Researcher: The target is a bacterial DUF4145 domain-containing protein, or possibly one domain of it: MDSELDAARELLKHKFIRAAGAIAGVVLEKHLHEVCGAHNITLTKKNSTIADLNEALKNASVIETPQWRFHQHLADIRNLCDHNKKVEPSVDQVNDLIEGVSKVTKTVF

The starting design is an 81-residue minibinder: MKISKKELKKLVEKVLKENKIEIDIDMDDNDEEIDPDNEKLKKEIDSYLSNIVNYALAKKTYGKDSKGLKKEIVELAKLVQ

Modelled complex:
């Protein structure tokens, strides 16, 4: 069982919504970075965002438009979790992020 | 939802352990509840936890300096005393 996503679920259960989303975003970013490496994709930025990784995977045809759009949706929810954003994500949005990340880690390689 | 000071400390410890970070956490470790109806307090805790997660990731993944991580933990500990 992925202990990092379990930590995100615990934080969300306690209504620490932004922190839960931050963990889920970390998991997604790490996974997409590993997928880029597995496909020998060269990343020019030292600190690639989820959006950067997603675009690289799309340009290399590792993922197609529906997967790209799904990953972008997850990135958008993750971006709402930044403490400097005035719009707070909902519990339901962050739950969708967590479960979406779980799906990506099991289906995209 | 109610969370005790002990449970909050354990969440911080879990984040650090999962990112293989060794920092001594000087936080209250008792069963006293943190007031769930204090929305300002809840949002401040959420902000510090989010920052702790982001700093832990930056250190683990990119080797970035973790001075901010210790500060966030200290400030969270002061907030919930």
């Amino acid at each position: 069982m992925d202990s990092e996503l379990d930590a995100a679920r615990e934080l969300l259960k306690h209504k620490f919504i932004r922190a839960a989303g931050a963990i889920a975003g970390v998991v997604l970013e790490k996974h997409l970075h590993e997928v880029c490496g597995a496909h020998n994709i060269t990343l020019t930025k030292k600190n690639s965002t989820i959006a950067d990784l997603n675009e690289a995977l799309k340009n290399a045809s590792v993922i197609e438009t529906p997967q790209w759009r799904f990953h972008q949706h997850l990135a958008d929810i993750r971006n709402l979790c930044d403490h400097n954003k005035k719009v707070e994500p909902s519990v339901d949005q962050v739950n969708d992020l967590i479960e979406g990340v779980s799906k990506v880690t099991k289906t995209v390689f | 939802m109610k969370i005790s000071k002990k449970e909050l400390k354990k969440l911080v410890e879990k984040v650090l352990k999962e990112n293989k970070i060794e920092i001594d956490i000087d936080m209250d470790d008792n069963d006293e509840e943190i007031d769930p109806d204090n929305e300002k307090l809840k949002k401040e805790i959420d902000s510090y936890l989010s920052n702790i997660v982001n700093y832990a990731l930056a250190k683990k993944t990119y080797g970035k300096d973790s001075k901010g991580l210790k500060k966030e933990i200290v400030e969270l500990a002061k907030l919930v005393q």

Where do they meet?

Modeller: The site is mostly helical. The binder's second helix runs from target Phe16 past Ala19, Ala22 and Ile23 to Val26, with binder Asp46 hydrogen-bonded to the target backbone. Its first helix lies against the target's opening helix, and loop residues touch both ends of the site. All structures and binding changes here are computational predictions, not laboratory measurements.

Researcher: With the start as our working design, what does swapping binder isoleucine 45 to glutamine do?

Modeller: The predicted effect is strongly negative. Ile45, in the second helix, rests against target Phe16, and with glutamine the binder has no reliable placement. A polar amide is probably a poor partner for that aromatic ring.

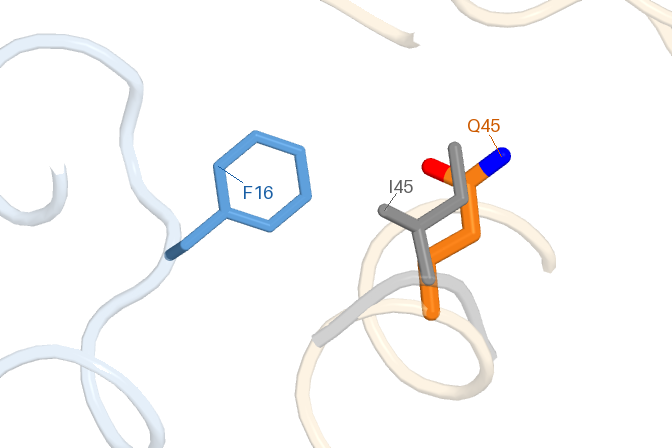
Isoleucine 45 to glutamine beside target Phe16, with the old side chain gray, the new one orange and the target blue. Only one of the repeated predictions is pictured each time, with dashes for its possible hydrogen bonds; the description keeps to bonds found in a majority of the models.

Researcher: And asparagine 54 to histidine, further along that helix?

Modeller: Predicted binding is about the same. Asn54 hydrogen-bonds to target Arg78, whereas histidine finds no lasting partner. Binder Tyr62 also loses its hydrogen bond to target Glu29, while Asp46 gains contact with target Ile17. Neither lost bond seems essential. Asn54 stays.

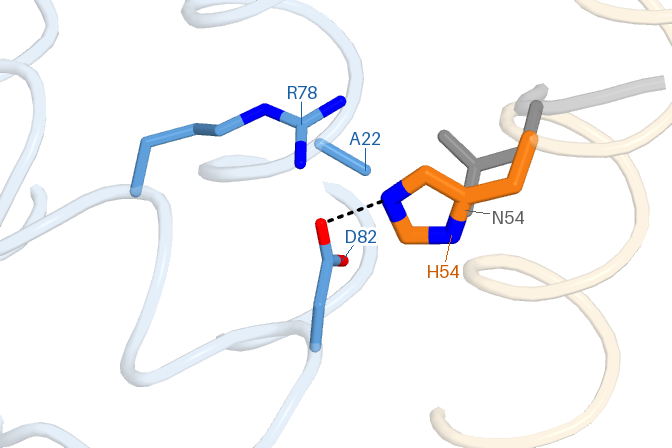
Asparagine 54 to histidine, with target Ala22, Arg78 and Asp82.

Researcher: What about leucine 11 to tryptophan in the binder's first helix?

Modeller: The calculation is indifferent. Tryptophan keeps leucine's contacts with target Glu10 and Leu11 and adds Ala7, but binder Lys14 loses its own contact with that alanine. The larger ring may simply cover what a neighbor already covered, and leucine is retained.

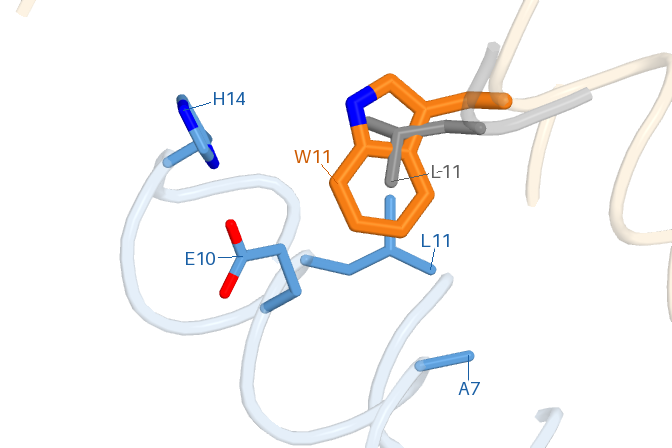
Leucine 11 to tryptophan, with target Ala7, Glu10, Leu11 and His14.

Researcher: How does lysine 43 to valine fare?

Modeller: It is computed to be neutral. Lys43, in the second helix, forms a salt bridge with target Glu88, and valine makes no stable contact. The pair seems to add little, as often happens when water competes for charges. The working design is unchanged.

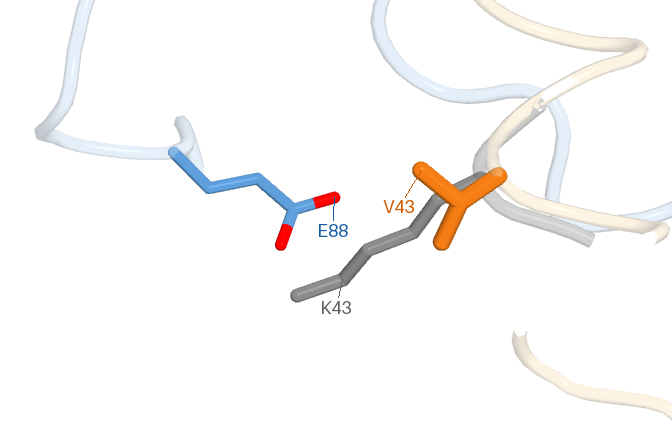
Lysine 43 to valine, with target Glu88.

Researcher: What happens with isoleucine 3 to lysine?

Modeller: This variant is expected to be a weaker binder. Ile3 reaches from a loop to target His14 and Phe16, and lysine leaves the binding arrangement uncertain. Those rings likely suit a branched hydrocarbon better than a flexible, charged chain.

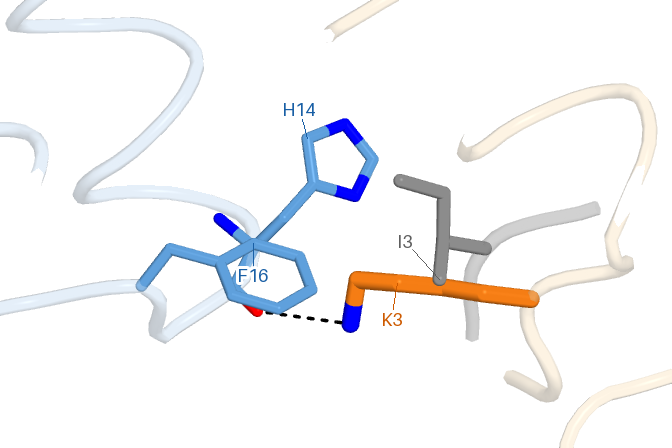
Isoleucine 3 to lysine, with target His14 and Phe16.

Researcher: Suppose valine 15 to isoleucine comes together with glutamate 18 to histidine.

Modeller: The predicted effect is positive, and both first-helix swaps enter the working design. Position 15 only grazes target Ile23, before and after. Glu18 hydrogen-bonds to target Ser3 and touches Glu4, while histidine lies against both without that bond. Removing a negative charge beside Glu4 may help, but neither swap can be credited separately.

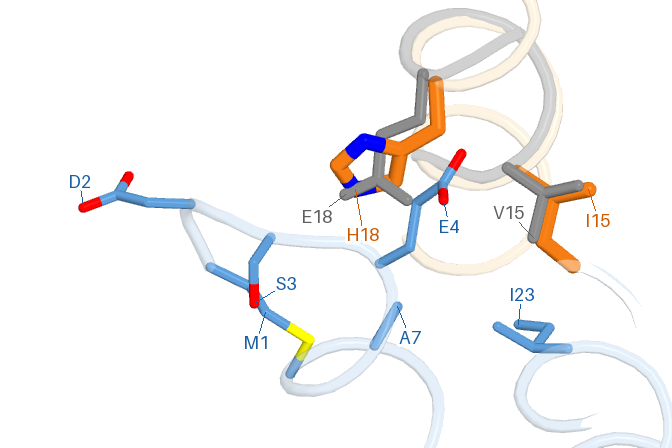
Valine 15 to isoleucine and glutamate 18 to histidine, with target Ser3, Glu4, Ala7 and Ile23.

Researcher: On that background, what does lysine 42 to tyrosine do?

Modeller: It makes no appreciable predicted difference. Lys42, in the second helix, just brushes target Phe16, and tyrosine makes fuller contact. That ring already has several binder residues around it, so more cover may be redundant. Lysine stays.

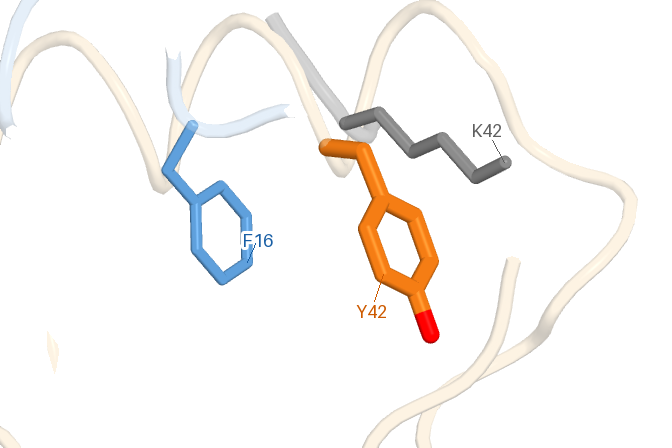
Lysine 42 to tyrosine, with target Phe16.

Researcher: And aspartate 46 to asparagine?

Modeller: That is strongly disfavored by the calculation. Asp46, in the second helix, touches target Phe16 and Arg18 and hydrogen-bonds to the backbone of Ile17, Arg18 and Ala19. With asparagine, no dependable complex emerges. Those target residues begin a helix, where free backbone NH groups and a partial positive charge welcome a carboxylate. Asparagine has a similar shape but loses the charge and trades an acceptor oxygen for a donor, which probably spoils the match.

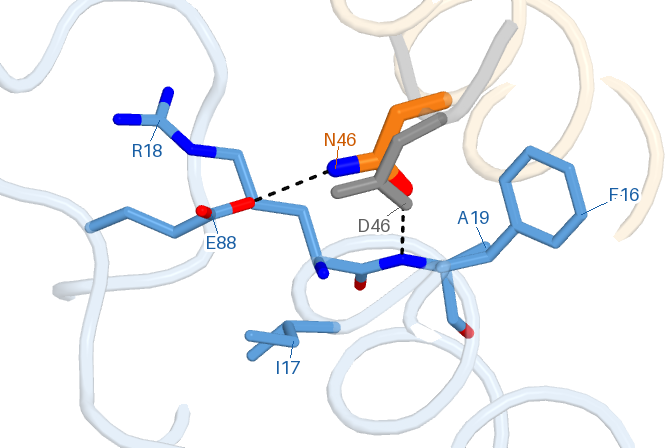
Aspartate 46 to asparagine, with target Phe16, Ile17, Arg18 and Ala19.

Researcher: What about lysine 14 to isoleucine?

Modeller: It is computed to be unfavorable. In the current working design, Lys14 reaches from the first helix to form a salt bridge with target Glu10. Isoleucine touches target Ala7 instead, and that small nonpolar contact apparently fails to replace the charge pair.

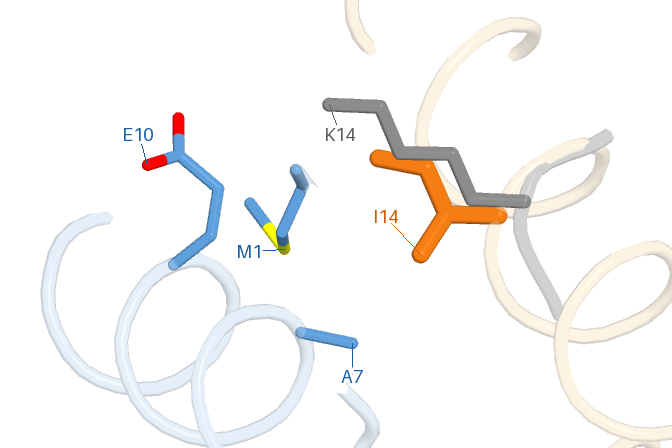
Lysine 14 to isoleucine, with target Met1, Ala7 and Glu10.

Researcher: How about histidine 18 to tyrosine plus aspartate 46 to glutamine?

Modeller: The variant is expected to be a much weaker binder. His18 normally meets target Ser3 and Glu4, and Asp46 holds the target backbone, but this variant cannot be placed well enough to read new contacts. The asparagine result casts suspicion on position 46, though this pair alone cannot assign blame.

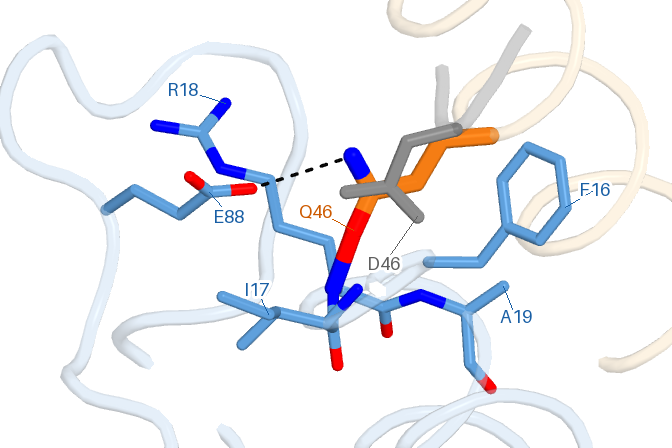
Aspartate 46 to glutamine in the paired variant, with target Phe16 through Ala19.

Researcher: And aspartate 46 to valine with leucine 49 to glycine?

Modeller: The predicted effect is large and negative. Both original residues touch target Phe16, and without them the binder finds no convincing position. Valine's side chain cannot accept hydrogen bonds from the target backbone, while glycine removes a hydrophobic contact and may loosen the second helix. Either or both could be responsible.

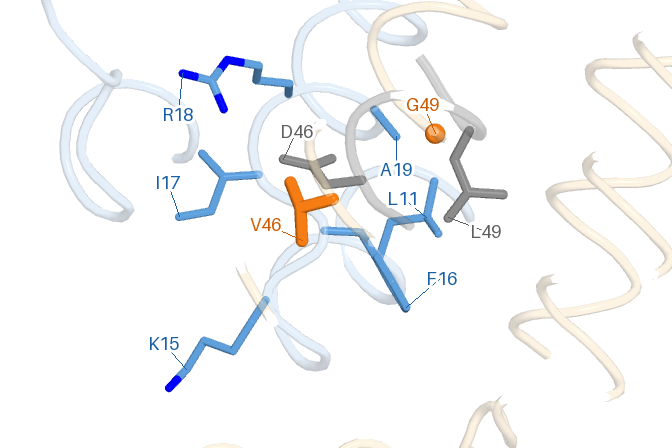
Aspartate 46 to valine and leucine 49 to glycine, with target Leu11 and Lys15 through Ala19.

Researcher: What does histidine 18 to tyrosine do alone?

Modeller: Predicted binding holds level. Tyrosine keeps contact with target Glu4 and exchanges Ser3 for Val26 and Val27, while binder Asp46 picks up target Ile17. Either ring seems acceptable, which points to glutamine 46 as the trouble in the earlier pair. His18 remains.

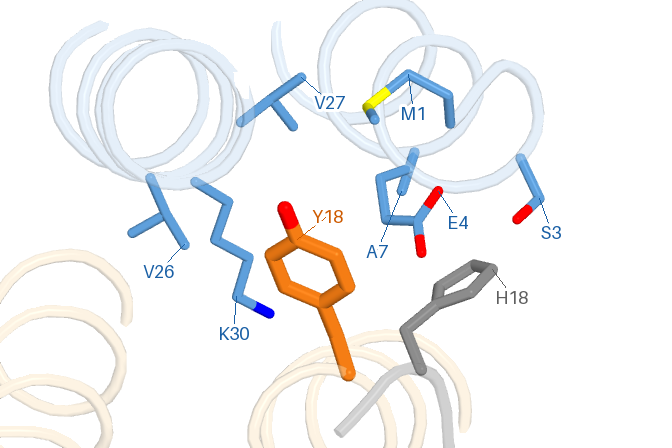
Histidine 18 to tyrosine, with target Ser3, Glu4, Val26 and Val27.

Researcher: What about aspartate 46 to serine?

Modeller: It is computed to be highly unfavorable, and the bound arrangement becomes unclear. Serine can hydrogen-bond, but its short, neutral side chain probably cannot span the backbone of target Ile17, Arg18 and Ala19 as aspartate does.

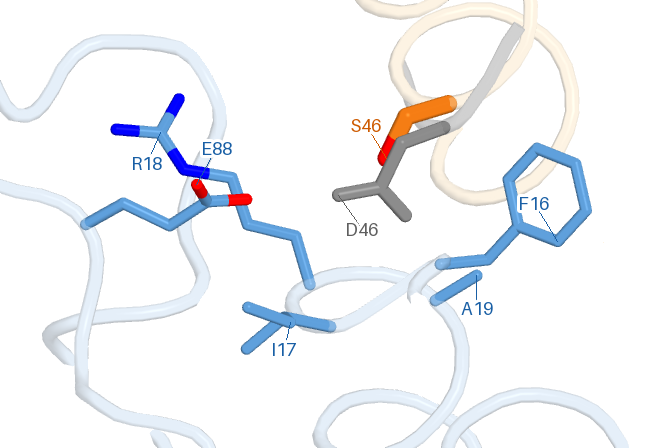
Aspartate 46 to serine, with target Phe16 through Ala19 and Glu88.

Researcher: One helical turn along, how does serine 50 to leucine fare?

Modeller: It is favored by the calculation and joins the working design. Serine touches target Arg18, while leucine reaches both Arg18 and His83. The larger nonpolar group plausibly fits against the arginine's hydrocarbon stem and the histidine ring. The gain comes despite binder Tyr62 losing contact with target Asn47.

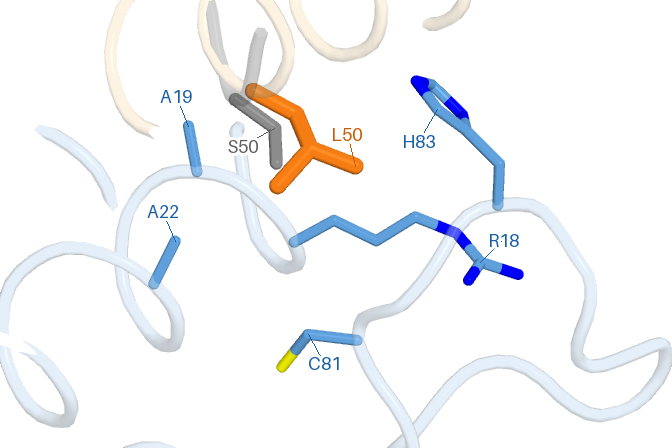
Serine 50 to leucine, with target Arg18, Ala19, Cys81 and His83.

Researcher: And lysine 60 to arginine?

Modeller: This variant is expected to be a stronger binder, so arginine is carried forward. Lys60, late in the second helix, has no consistent partner in the working design. Arginine sits near target Lys30, a like charge, which does not explain the gain. Binder Tyr62 regains target Asn47, so the benefit could be indirect.

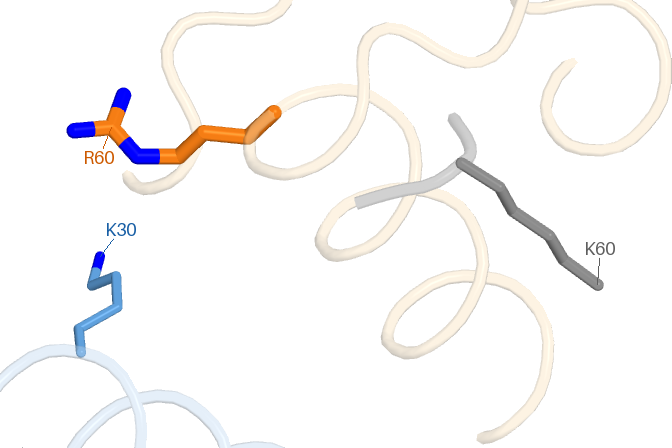
Lysine 60 to arginine near target Lys30, with the old binder laid onto the new pose.

Researcher: What does valine 53 to isoleucine do?

Modeller: The predicted effect is neutral. Val53, in the second helix, sits against target Ala22 and Ile23. Isoleucine adds target Ala19, but binder Ile15 loses its contact with Ile23. The changes may cancel, and valine is kept.

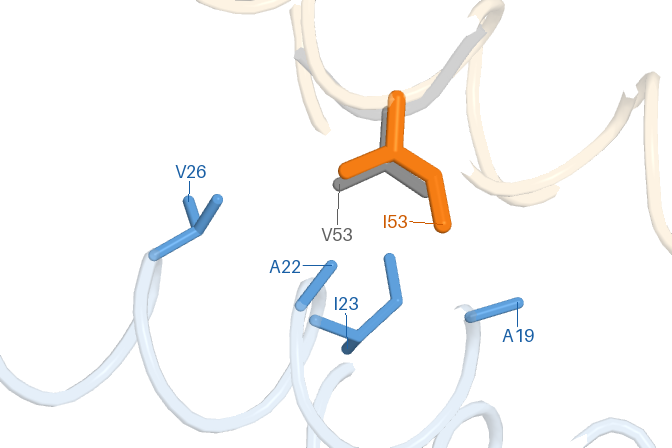
Valine 53 to isoleucine, with target Ala19, Ala22, Ile23 and Val26.

Researcher: How does aspartate 46 to glutamine fare by itself?

Modeller: The calculation strongly disfavors it, giving no trustworthy placement. This swap is therefore damaging even without a change at position 18. Glutamine is neutral and longer than aspartate, and likely cannot reproduce its bonds to the target backbone. Every replacement tried here lacks the carboxylate, which fits their shared outcome.

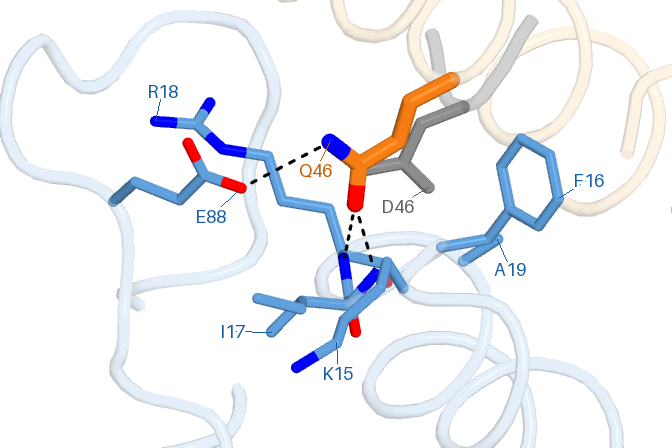
Aspartate 46 to glutamine, with target Lys15 through Ala19 and Glu88.

Researcher: What about isoleucine 45 to phenylalanine?

Modeller: A much weaker binder is expected. Phenylalanine still touches target Phe16, as isoleucine does, but the salt bridges from binder Lys14 to target Glu10 and binder Lys43 to target Glu88 disappear. The bulkier ring may shift how the binder sits. Together with glutamine at this position, it suggests that both shape and hydrophobicity matter.

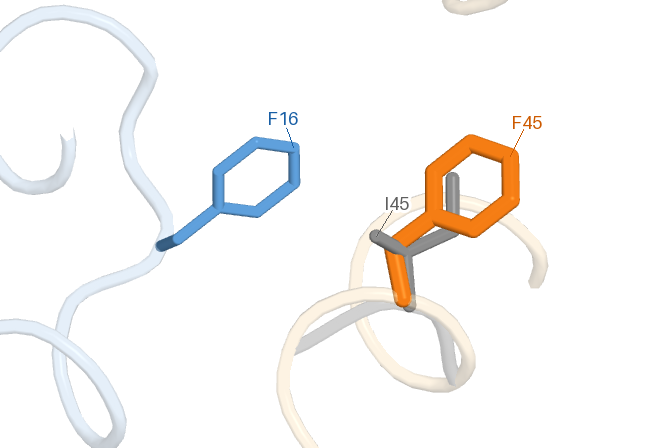
Isoleucine 45 to phenylalanine, with target Phe16.

Researcher: And leucine 57 to arginine?

Modeller: The swap is computed to be favorable and is kept. Leu57, in the second helix, touches target Val26. Arginine preserves that contact, lies against target Glu29 in a salt bridge, and hydrogen-bonds to target Asn47. Its stem seems to do leucine's job while its charged tip reaches the polar rim. Binder His18 also gains a backbone hydrogen bond to target Lys30.

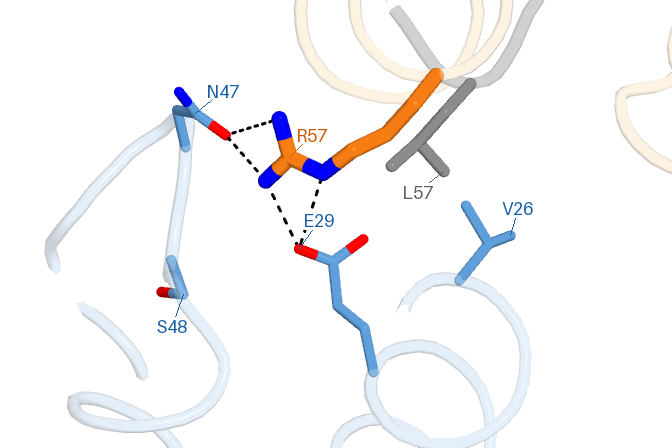
Leucine 57 to arginine, with target Val26, Glu29, Asn47 and Ser48.

Researcher: Which design comes out best overall?

Modeller: The one with that swap, which is expected to be a far stronger binder than the start: MKISKKELKKLVEKILKHNKIEIDIDMDDNDEEIDPDNEKLKKEIDSYLLNIVNYARAKRTYGKDSKGLKKEIVELAKLVQ

It carries valine 15 to isoleucine, glutamate 18 to histidine, serine 50 to leucine, leucine 57 to arginine and lysine 60 to arginine. In its confidently predicted interface, Arg60 also forms a salt bridge with target Glu29, though it remains near Lys30.

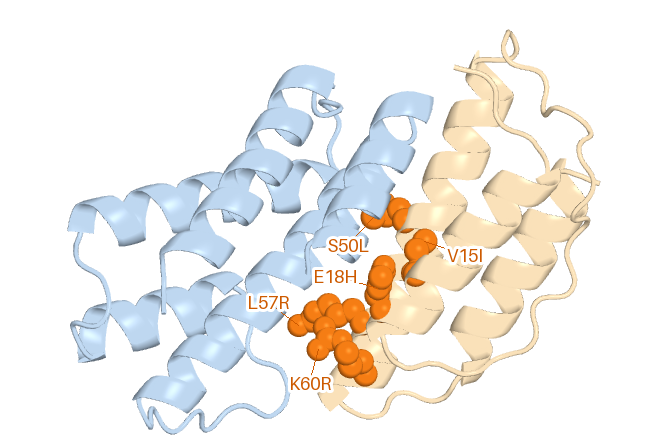
The final complex, with the target pale blue, the binder pale orange and side chains that differ from the start as orange spheres.

Researcher: So what does this target want from a binder?

Modeller: Above all, the predictions favor aspartate at binder position 46, facing the backbone of target Ile17 through Ala19, and a fitted hydrophobic group around target Phe16. Binder Ile45 and Ile3 supply that group, probably with Leu49, whose contribution is not isolated.

Further out, they favor leucine at 50 against target Arg18 and His83, arginines at 57 and 60 near target Glu29, and lysine at 14 opposite target Glu10. Isoleucine 15 and histidine 18 are favored as a pair, with tyrosine also tolerated at 18. Valine and isoleucine both suit position 53, and the swaps tried at 11, 42, 43 and 54 change little.

The predictions argue against replacing Asp46, even with asparagine, putting a polar amide or a bulky ring at 45, placing lysine at 3, or trading the charge at 14 for a small hydrophobic contact.